# Minibinder mutations against an SGNH hydrolase-type esterase domain

## The target and its site

The target was an SGNH hydrolase-type esterase domain-containing protein from Lactobacillaceae, and the sequence used may be one domain of it.

Target sequence: MKKIVLFGDAILAGVQHERVTDYFTQRIQTAFPQTQVVNCSIPGHKTSDALTHVQRDVIALHPDIVVLFFGANDILTVHEMKPGYFTNNLAHLITEIGANKVVLVSPPYVDYHKHPERSWPRQIQFGLAAEQMAKNYHLPFINLLEAMQAQQQPEKYLQADGLHFNEAGYDLLEHLLVPAIKQVL

Starting minibinder, 64 residues: MRFRPLRVIFRSTDPNDPGDFVAYVKDDDGNVYVFTDDGDVIEVDLDDAESMTDDELLRLAGFI

This is the structural model for those sequences.
Amino acid sequence: MKKIVLFGDAILAGVQHERVTDYFTQRIQTAFPQTQVVNCSIPGHKTSDALTHVQRDVIALHPDIVVLFFGANDILTVHEMKPGYFTNNLAHLITEIGANKVVLVSPPYVDYHKHPERSWPRQIQFGLAAEQMAKNYHLPFINLLEAMQAQQQPEKYLQADGLHFNEAGYDLLEHLLVPAIKQVL
Amino acid sequence: MRFRPLRVIFRSTDPNDPGDFVAYVKDDDGNVYVFTDDGDVIEVDLDDAESMTDDELLRLAGFI
């Protein structure tokens, strides 16, 4: 039985109304009923946090596919993370996991009026950085930031807090992610 | 506003320094911007950024 690992922060963890749920994990499990889907995502984590536990919590599970989705916390100005730190951390994660197993998701759109610490320029810059890493390692890549911005009001994908996904946001993520996983399985 | 990359430069010569990341981008109206490591967006008058070398672009952005 093949194993899919979801590895990210609160958004990929499926946080609903301030609680971690299995909501998004179950969507992916339903799409791949002959697989085991494991969600290793932790609210609040950035790529530097991920590096501290990827061996124990992800690689030790012997996954066939890892969905790698970070960025919403990496862009926070309080962390003073340069885009070069983000790309370097992604490179380490990709090489430790194995590039042939990774599906990379860009950082998401975040309502920067509600979250000025996740400013519009940083969102764009980190999205471009993720896209470049996908090109460098020839990864299946979901440009989630661009997909969300294709709507005139990308906030339609977000809960009232302007950060966590609503049902439409998870519909979009599933819609993009399921075909990308199929191509690698 | 949507941005399409013209040039994305990642450069590090020191394993203890994550390196410079600079992106030159064009918006939907054709205006060109440079995104710096600080997350600033600076509008620049560049018509032919695609023909410039990484060193030329880094010098223009003030990194070297």

The site was a largely helical surface formed by target residues from Lys82 to Asn88, from Ser119 to Asn136, and around Gln149. All structures and binding effects described here were model predictions and should not be taken as experimental measurements.

The starting design could not be placed on the target with confidence. Each round made one mutation in the binder and compared the result with the current lead, the best design up to that point.

## Binder strands 1 and 2 and the loop between them

In round 1, Ala23→Arg in strand 2 ranked worse than the starting design. Neither version had a reliable placement, so no particular contact could account for the cost of this long, charged side chain. Ala23 was retained.

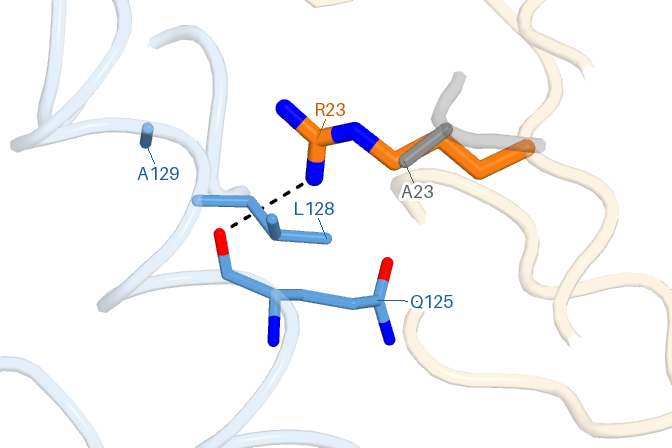
Ala23→Arg with target Gln125, Leu128 and Ala129, showing the old side chain in gray, the new one in orange and target residues in blue. In every panel, a dashed line is a polar contact in that particular model; the text goes by what most predictions agree on, which may be fewer bonds.

Round 2 tested Gly19→Asn in the loop, which was predicted to be neutral. Adding a polar amide to the flexible backbone left the binder's placement as uncertain as before, and the mutation was not adopted.

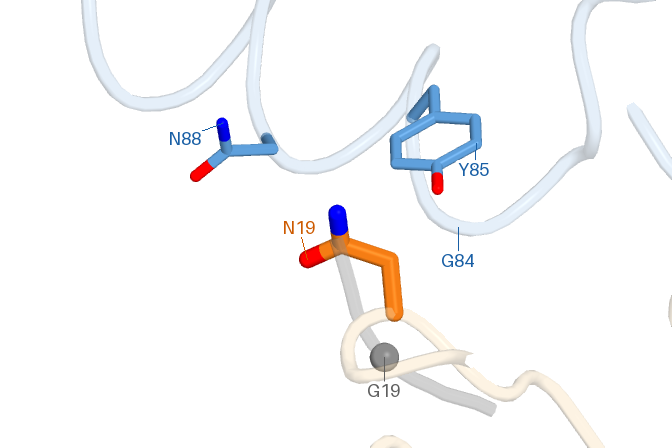
Gly19→Asn with target Gly84, Tyr85 and Asn88.

Phe3→Tyr in strand 1, in round 3, ranked about the same as the current lead. Tyrosine preserved the aromatic ring and added a hydroxyl, but neither version yielded dependable contacts to compare. Phe3 stayed.

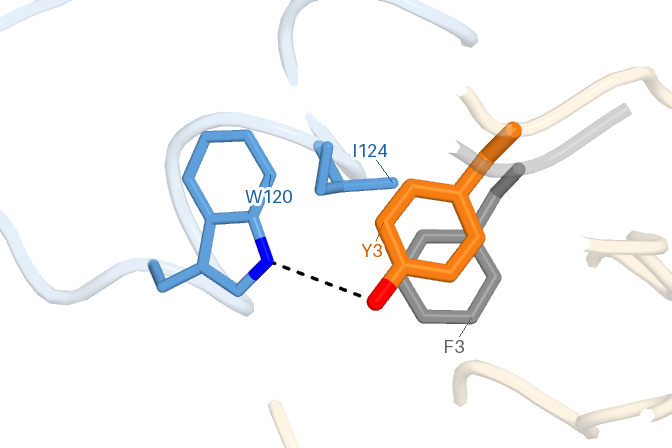
Phe3→Tyr with target Trp120 and Ile124.

In round 4, the loop mutation Pro18→Ser was predicted to be neutral. Exchanging a rigid ring for a small polar side chain did not settle the binder's position, and the starting design remained the current lead.

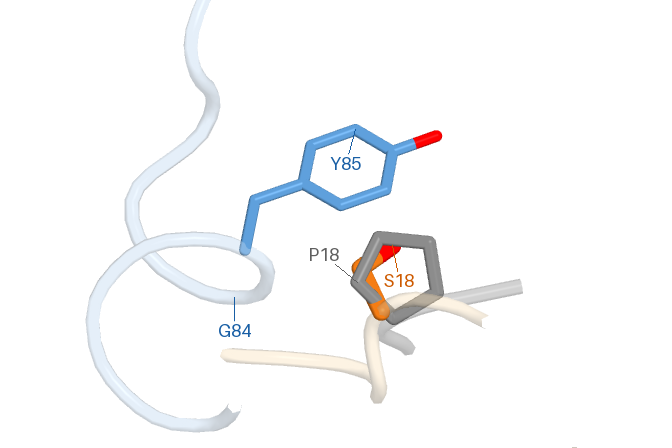
Pro18→Ser with target Gly84 and Tyr85.

## Binder strands 2 and 4 and loop position 19

Round 5 introduced Val41→Ala in strand 4, giving a better predicted binder. The design could now be placed with confidence, with Ala41 resting against target Trp120 and Pro121. A methyl group suited these nonpolar rings, and removing valine's branches may have let the strand approach them more closely. This design became the current lead.

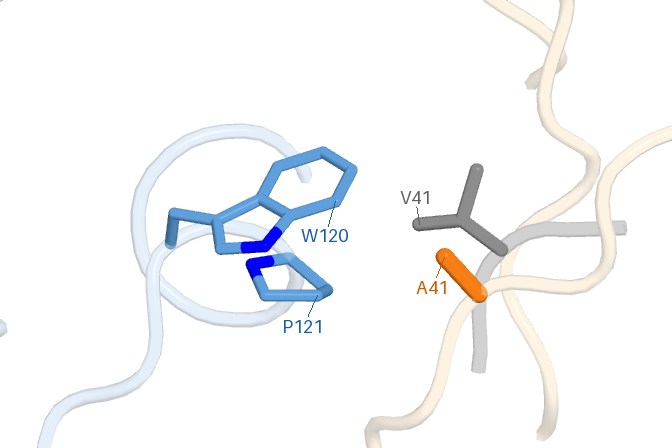
Val41→Ala with target Trp120 and Pro121.

Gly19→Gln, in the loop, was predicted to be deleterious in round 6. Gly19 had grazed target Gly84, whereas with glutamine the binder's placement became uncertain again. The loop may have needed glycine's small size or backbone freedom once docked, a cost that the earlier asparagine, tested in an unplaced binder, might not have revealed. Gly19 was kept.

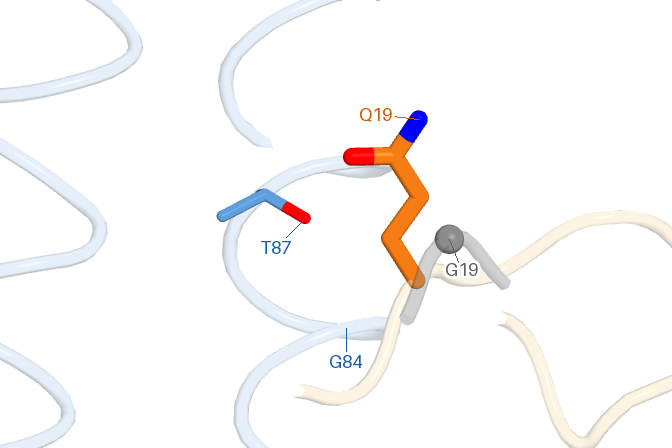
Gly19→Gln with target Gly84 and Thr87.

In round 7, Phe21→Ile in strand 2 ranked better. Phenylalanine had spread across target Pro83, Gln125, Leu128, Ala129 and Gln132, while isoleucine met only Leu128, Ala129 and Gln132. Binder Phe10 also gained contact with target Met133. The more compact, strand-favoring side chain probably fitted the helix surface better and allowed its neighbor to settle. Ile21 was carried forward alongside Ala41.

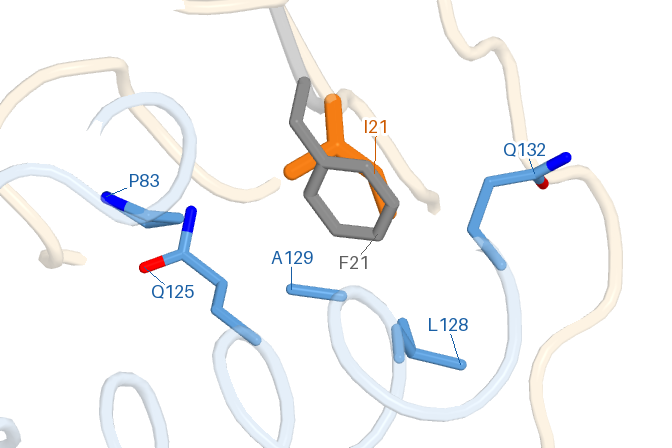
Phe21→Ile with target Pro83, Gln125, Leu128, Ala129 and Gln132.

Round 8 tested Ala23→Phe in strand 2, which gave a much poorer predicted binder. Alanine had only brushed target Leu128, and the new ring lay against both Gln125 and Leu128. However, binder Arg2 lost target Gln149, binder Val8 lost target Leu128, and binder Phe10 lost target Met133. The ring appeared to act as a wedge, making local contact while displacing strand 1, and it was rejected.

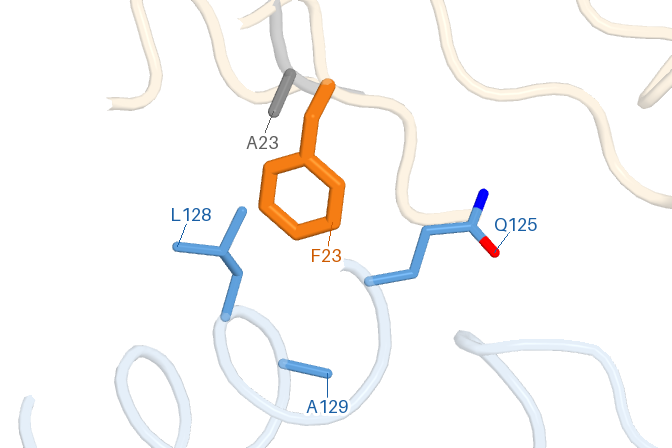
Ala23→Phe with target Gln125, Leu128 and Ala129.

Gly39→Ile in strand 4 ranked far worse in round 9. Glycine had skimmed target Ser119, Pro121, Arg122 and Gln125, and with isoleucine the model could no longer position the binder reliably. The backbone probably ran too close to this mostly polar patch to admit a branched hydrophobic side chain. The current lead was unchanged.

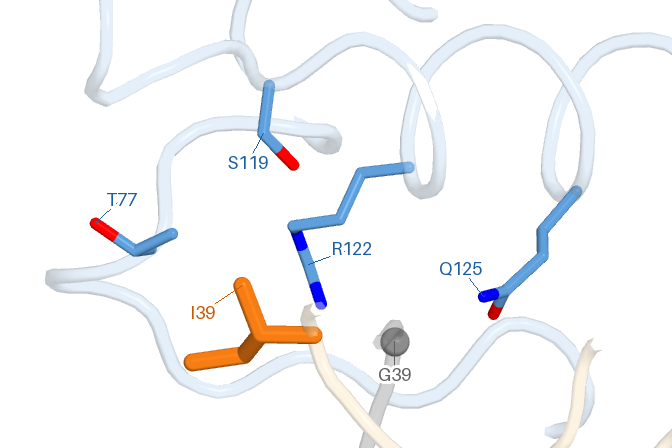
Gly39→Ile with target Thr77, Ser119, Arg122 and Gln125.

In round 10, Ala41→Leu in strand 4 was predicted to be strongly deleterious. Alanine's fit against target Trp120 and Pro121 gave way to an uncertain placement. Valine and leucine were both nonpolar and both ranked below alanine, which suggested that size was the limit here. Ala41 was retained.

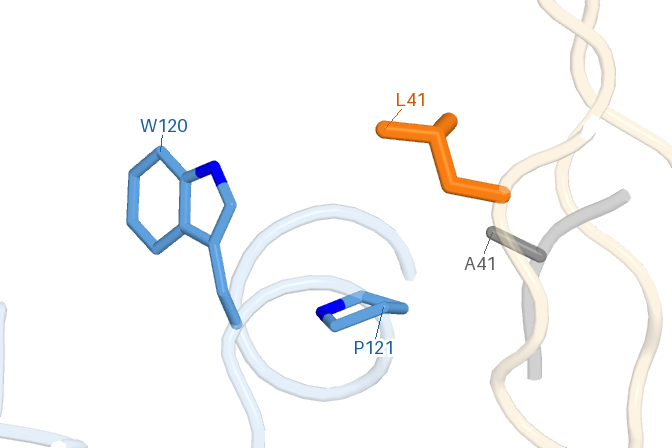
Ala41→Leu with target Trp120 and Pro121.

## Binder strands 1 and 2 along the target helices

Round 11 made Phe10→Pro in strand 1, and the design ranked worse. Phenylalanine had covered target Thr87, Gln132 and Met133, whereas proline made no consistent contact. Binder Arg2 and Val8 also parted from target Gln149 and Leu128, respectively. Proline removed both the aromatic surface and a backbone hydrogen-bond donor, so it may have distorted the strand as well as shortening its reach. Phe10 stayed.

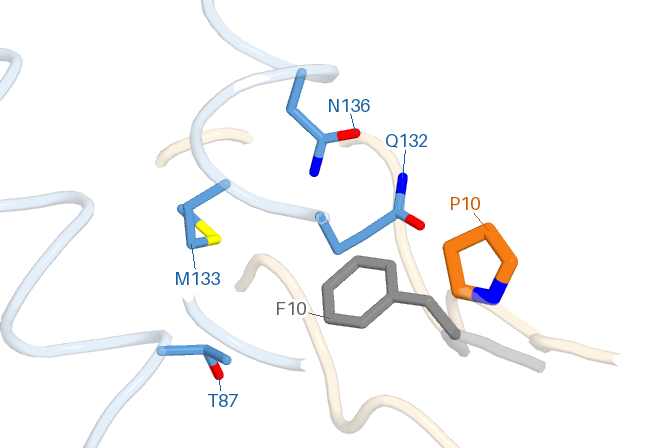
Phe10→Pro with target Thr87, Gln132, Met133 and Asn136.

Ala23→Leu in strand 2 gave a poorer predicted binder in round 12. Where alanine had just reached target Leu128, leucine engaged Ile124, Gln125 and Leu128. Binder Ile21 gained target Pro83, and the backbone of binder Gly39 formed a hydrogen bond to target Ser119. Against this, binder Val8, Phe10 and Ala41 lost target Leu128, Met133 and Pro121, respectively. Arginine, phenylalanine and leucine had all ranked worse at this position, suggesting that extra bulk shifted the binder whatever its chemistry. Alanine was kept.

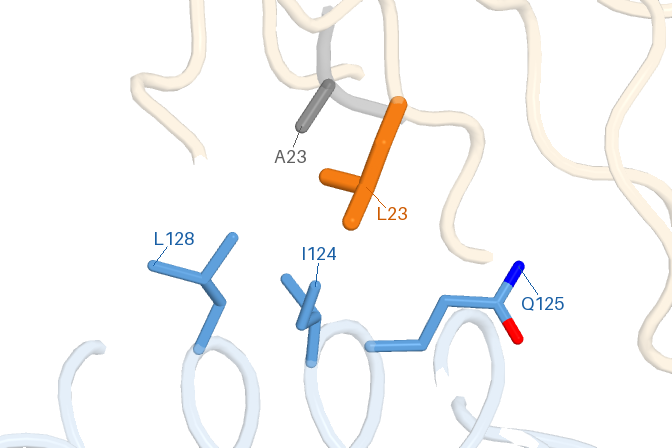
Ala23→Leu with target Ile124, Gln125 and Leu128.

In round 13, Ile21→Arg in strand 2 ranked far worse. Arginine abandoned isoleucine's contacts with target Leu128, Ala129 and Gln132, lying instead against Pro83 and Thr87 and hydrogen bonding to Thr87. Binder Val8 lost target Leu128, although binder Gly39 again gained a backbone hydrogen bond to target Ser119. The polar bonds apparently could not repay the loss of nonpolar packing on the helix, and Ile21 remained.

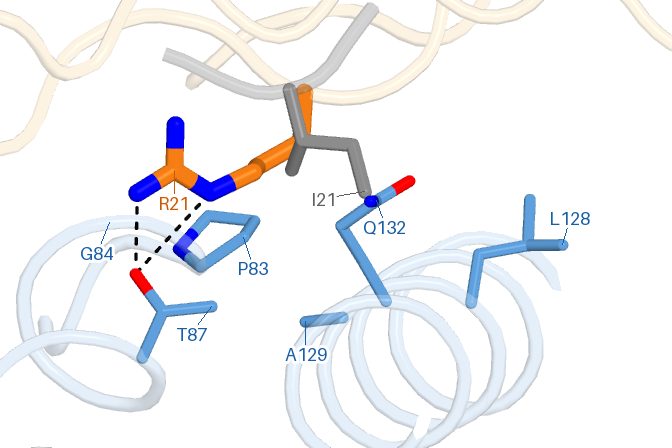
Ile21→Arg with target Pro83, Gly84, Thr87, Leu128, Ala129 and Gln132.

## Binder strands 3 and 4

Round 14 tested Asp40→Ile in strand 4, which was predicted to be strongly deleterious. Aspartate had made glancing contact with target Pro121 and Gln125, and isoleucine kept only the slight contact with Pro121. Binder Arg2 lost target Gln149, while the backbone of binder Gly39 bonded to target Ser119. These small changes did not readily explain so large a penalty. Asp40 was retained.

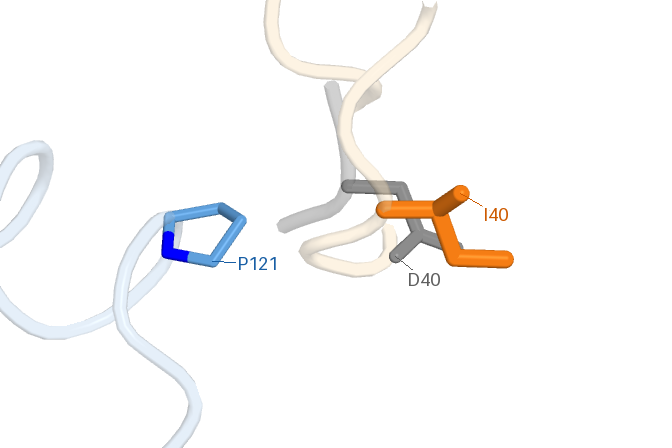
Asp40→Ile with target Pro121.

Phe35→Leu in strand 3 was predicted to be beneficial in round 15. Leucine kept the same target partners as phenylalanine: Trp120, Pro121, Ile124 and Gln125. In addition, binder Val25 reached target Trp120, and binder Gly39 gained the backbone hydrogen bond to target Ser119. The smaller hydrophobic side chain probably let the sheet sit closer. Unlike in earlier rounds, the Ser119 bond came with no evident loss elsewhere. This design, which also carried Ile21 and Ala41, became the current lead.

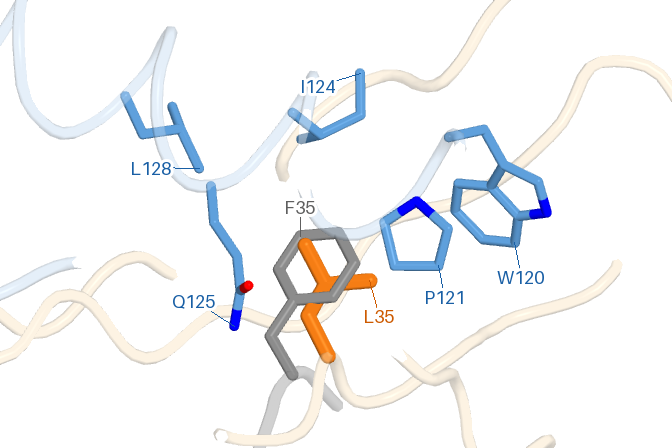
Phe35→Leu with target Trp120, Pro121, Ile124, Gln125 and Leu128.

In round 16, Gly39→Glu in strand 4 ranked worse. Glutamate lay against target Arg122 and formed a salt bridge with it, but the backbone hydrogen bond to target Ser119 disappeared. Together with the isoleucine result, this suggested that a close backbone approach mattered more here than a side chain, even one of complementary charge. Gly39 was kept.

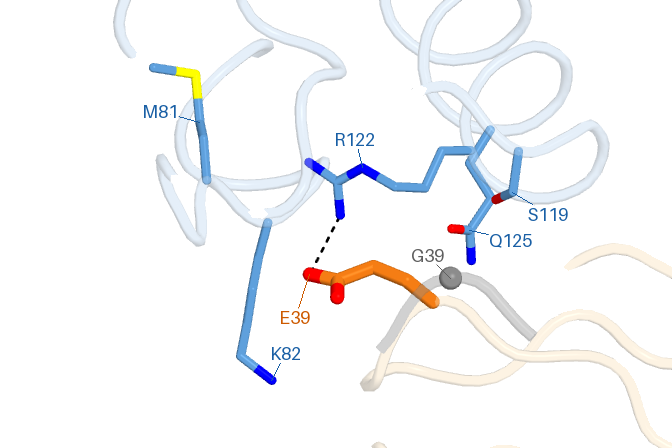
Gly39→Glu with target Met81, Lys82, Ser119, Arg122 and Gln125.

Tyr33→Arg in strand 3 gave a much poorer predicted binder in round 17. Tyrosine had rested against target Trp120, whereas arginine found no lasting partner. Farther away, binder Phe10 exchanged target Met133 for Ala129, binder Ile21 lost target Gln132, and binder Gly19 lost a backbone hydrogen bond to target Thr87. Although arginine can stack on tryptophan, the flexible side chain seemed unable to replace the ring as a support for the wider interface. It was not adopted.

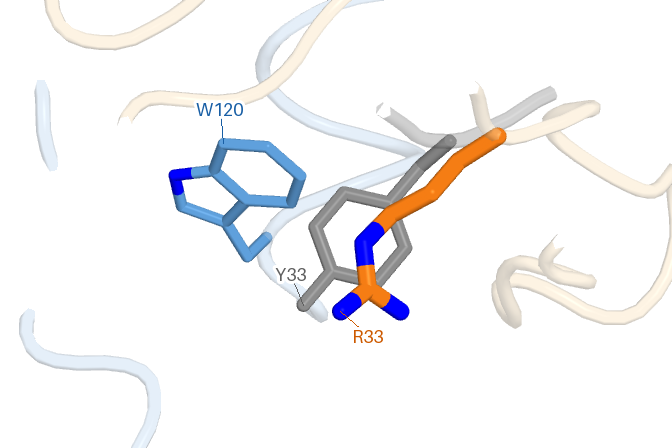
Tyr33→Arg with target Trp120.

## The assembled interface

The best design overall was that of round 15, carrying Phe21→Ile/Phe35→Leu/Val41→Ala. It ranked far better than the start and had a confidently predicted interface.

Final sequence: MRFRPLRVIFRSTDPNDPGDIVAYVKDDDGNVYVLTDDGDAIEVDLDDAESMTDDELLRLAGFI

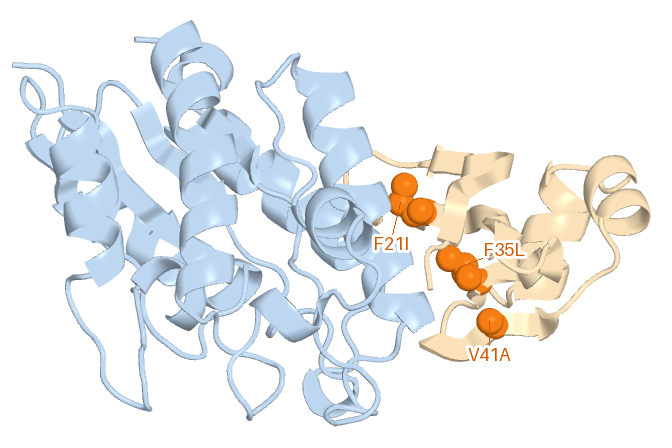
The final complex, with the target in pale blue, the binder in pale orange and the side chains that differ from the start as orange spheres.

## What the predictions favor at this site

The predictions favored a closely fitted, largely nonpolar sheet face laid across the target helices. Target Trp120 was surrounded by binder Phe3, Val25, Tyr33, Leu35 and Ala41, and target Leu128 by binder Pro5, Val8 and Ile21. Binder Phe10 extended this surface to target Thr87, Gln132 and Met133.

Aromatic rings were preferred to the alternatives tested at binder positions 10 and 33. Positions 21 and 35 favored medium-sized aliphatic side chains over phenylalanine, and positions 23 and 41 favored alanine. Glycine was favored at 19 and 39, where the binder backbone hydrogen bonded to target Thr87 and Ser119. Aspartate was preferred to isoleucine at 40, for reasons that remained unclear. The final model also included a backbone hydrogen bond from binder Thr36 to target Gln125 and a salt bridge from binder Asp37 to target Lys82, neither of which was probed by mutating those residues.

The predictions argued against added bulk at binder positions 19, 23, 39 and 41, arginine at 21 or 33, and proline at 10. Each retained mutation made a hydrophobic side chain smaller, and a new contact, hydrogen bond or salt bridge was generally not favored when it disturbed the fit elsewhere.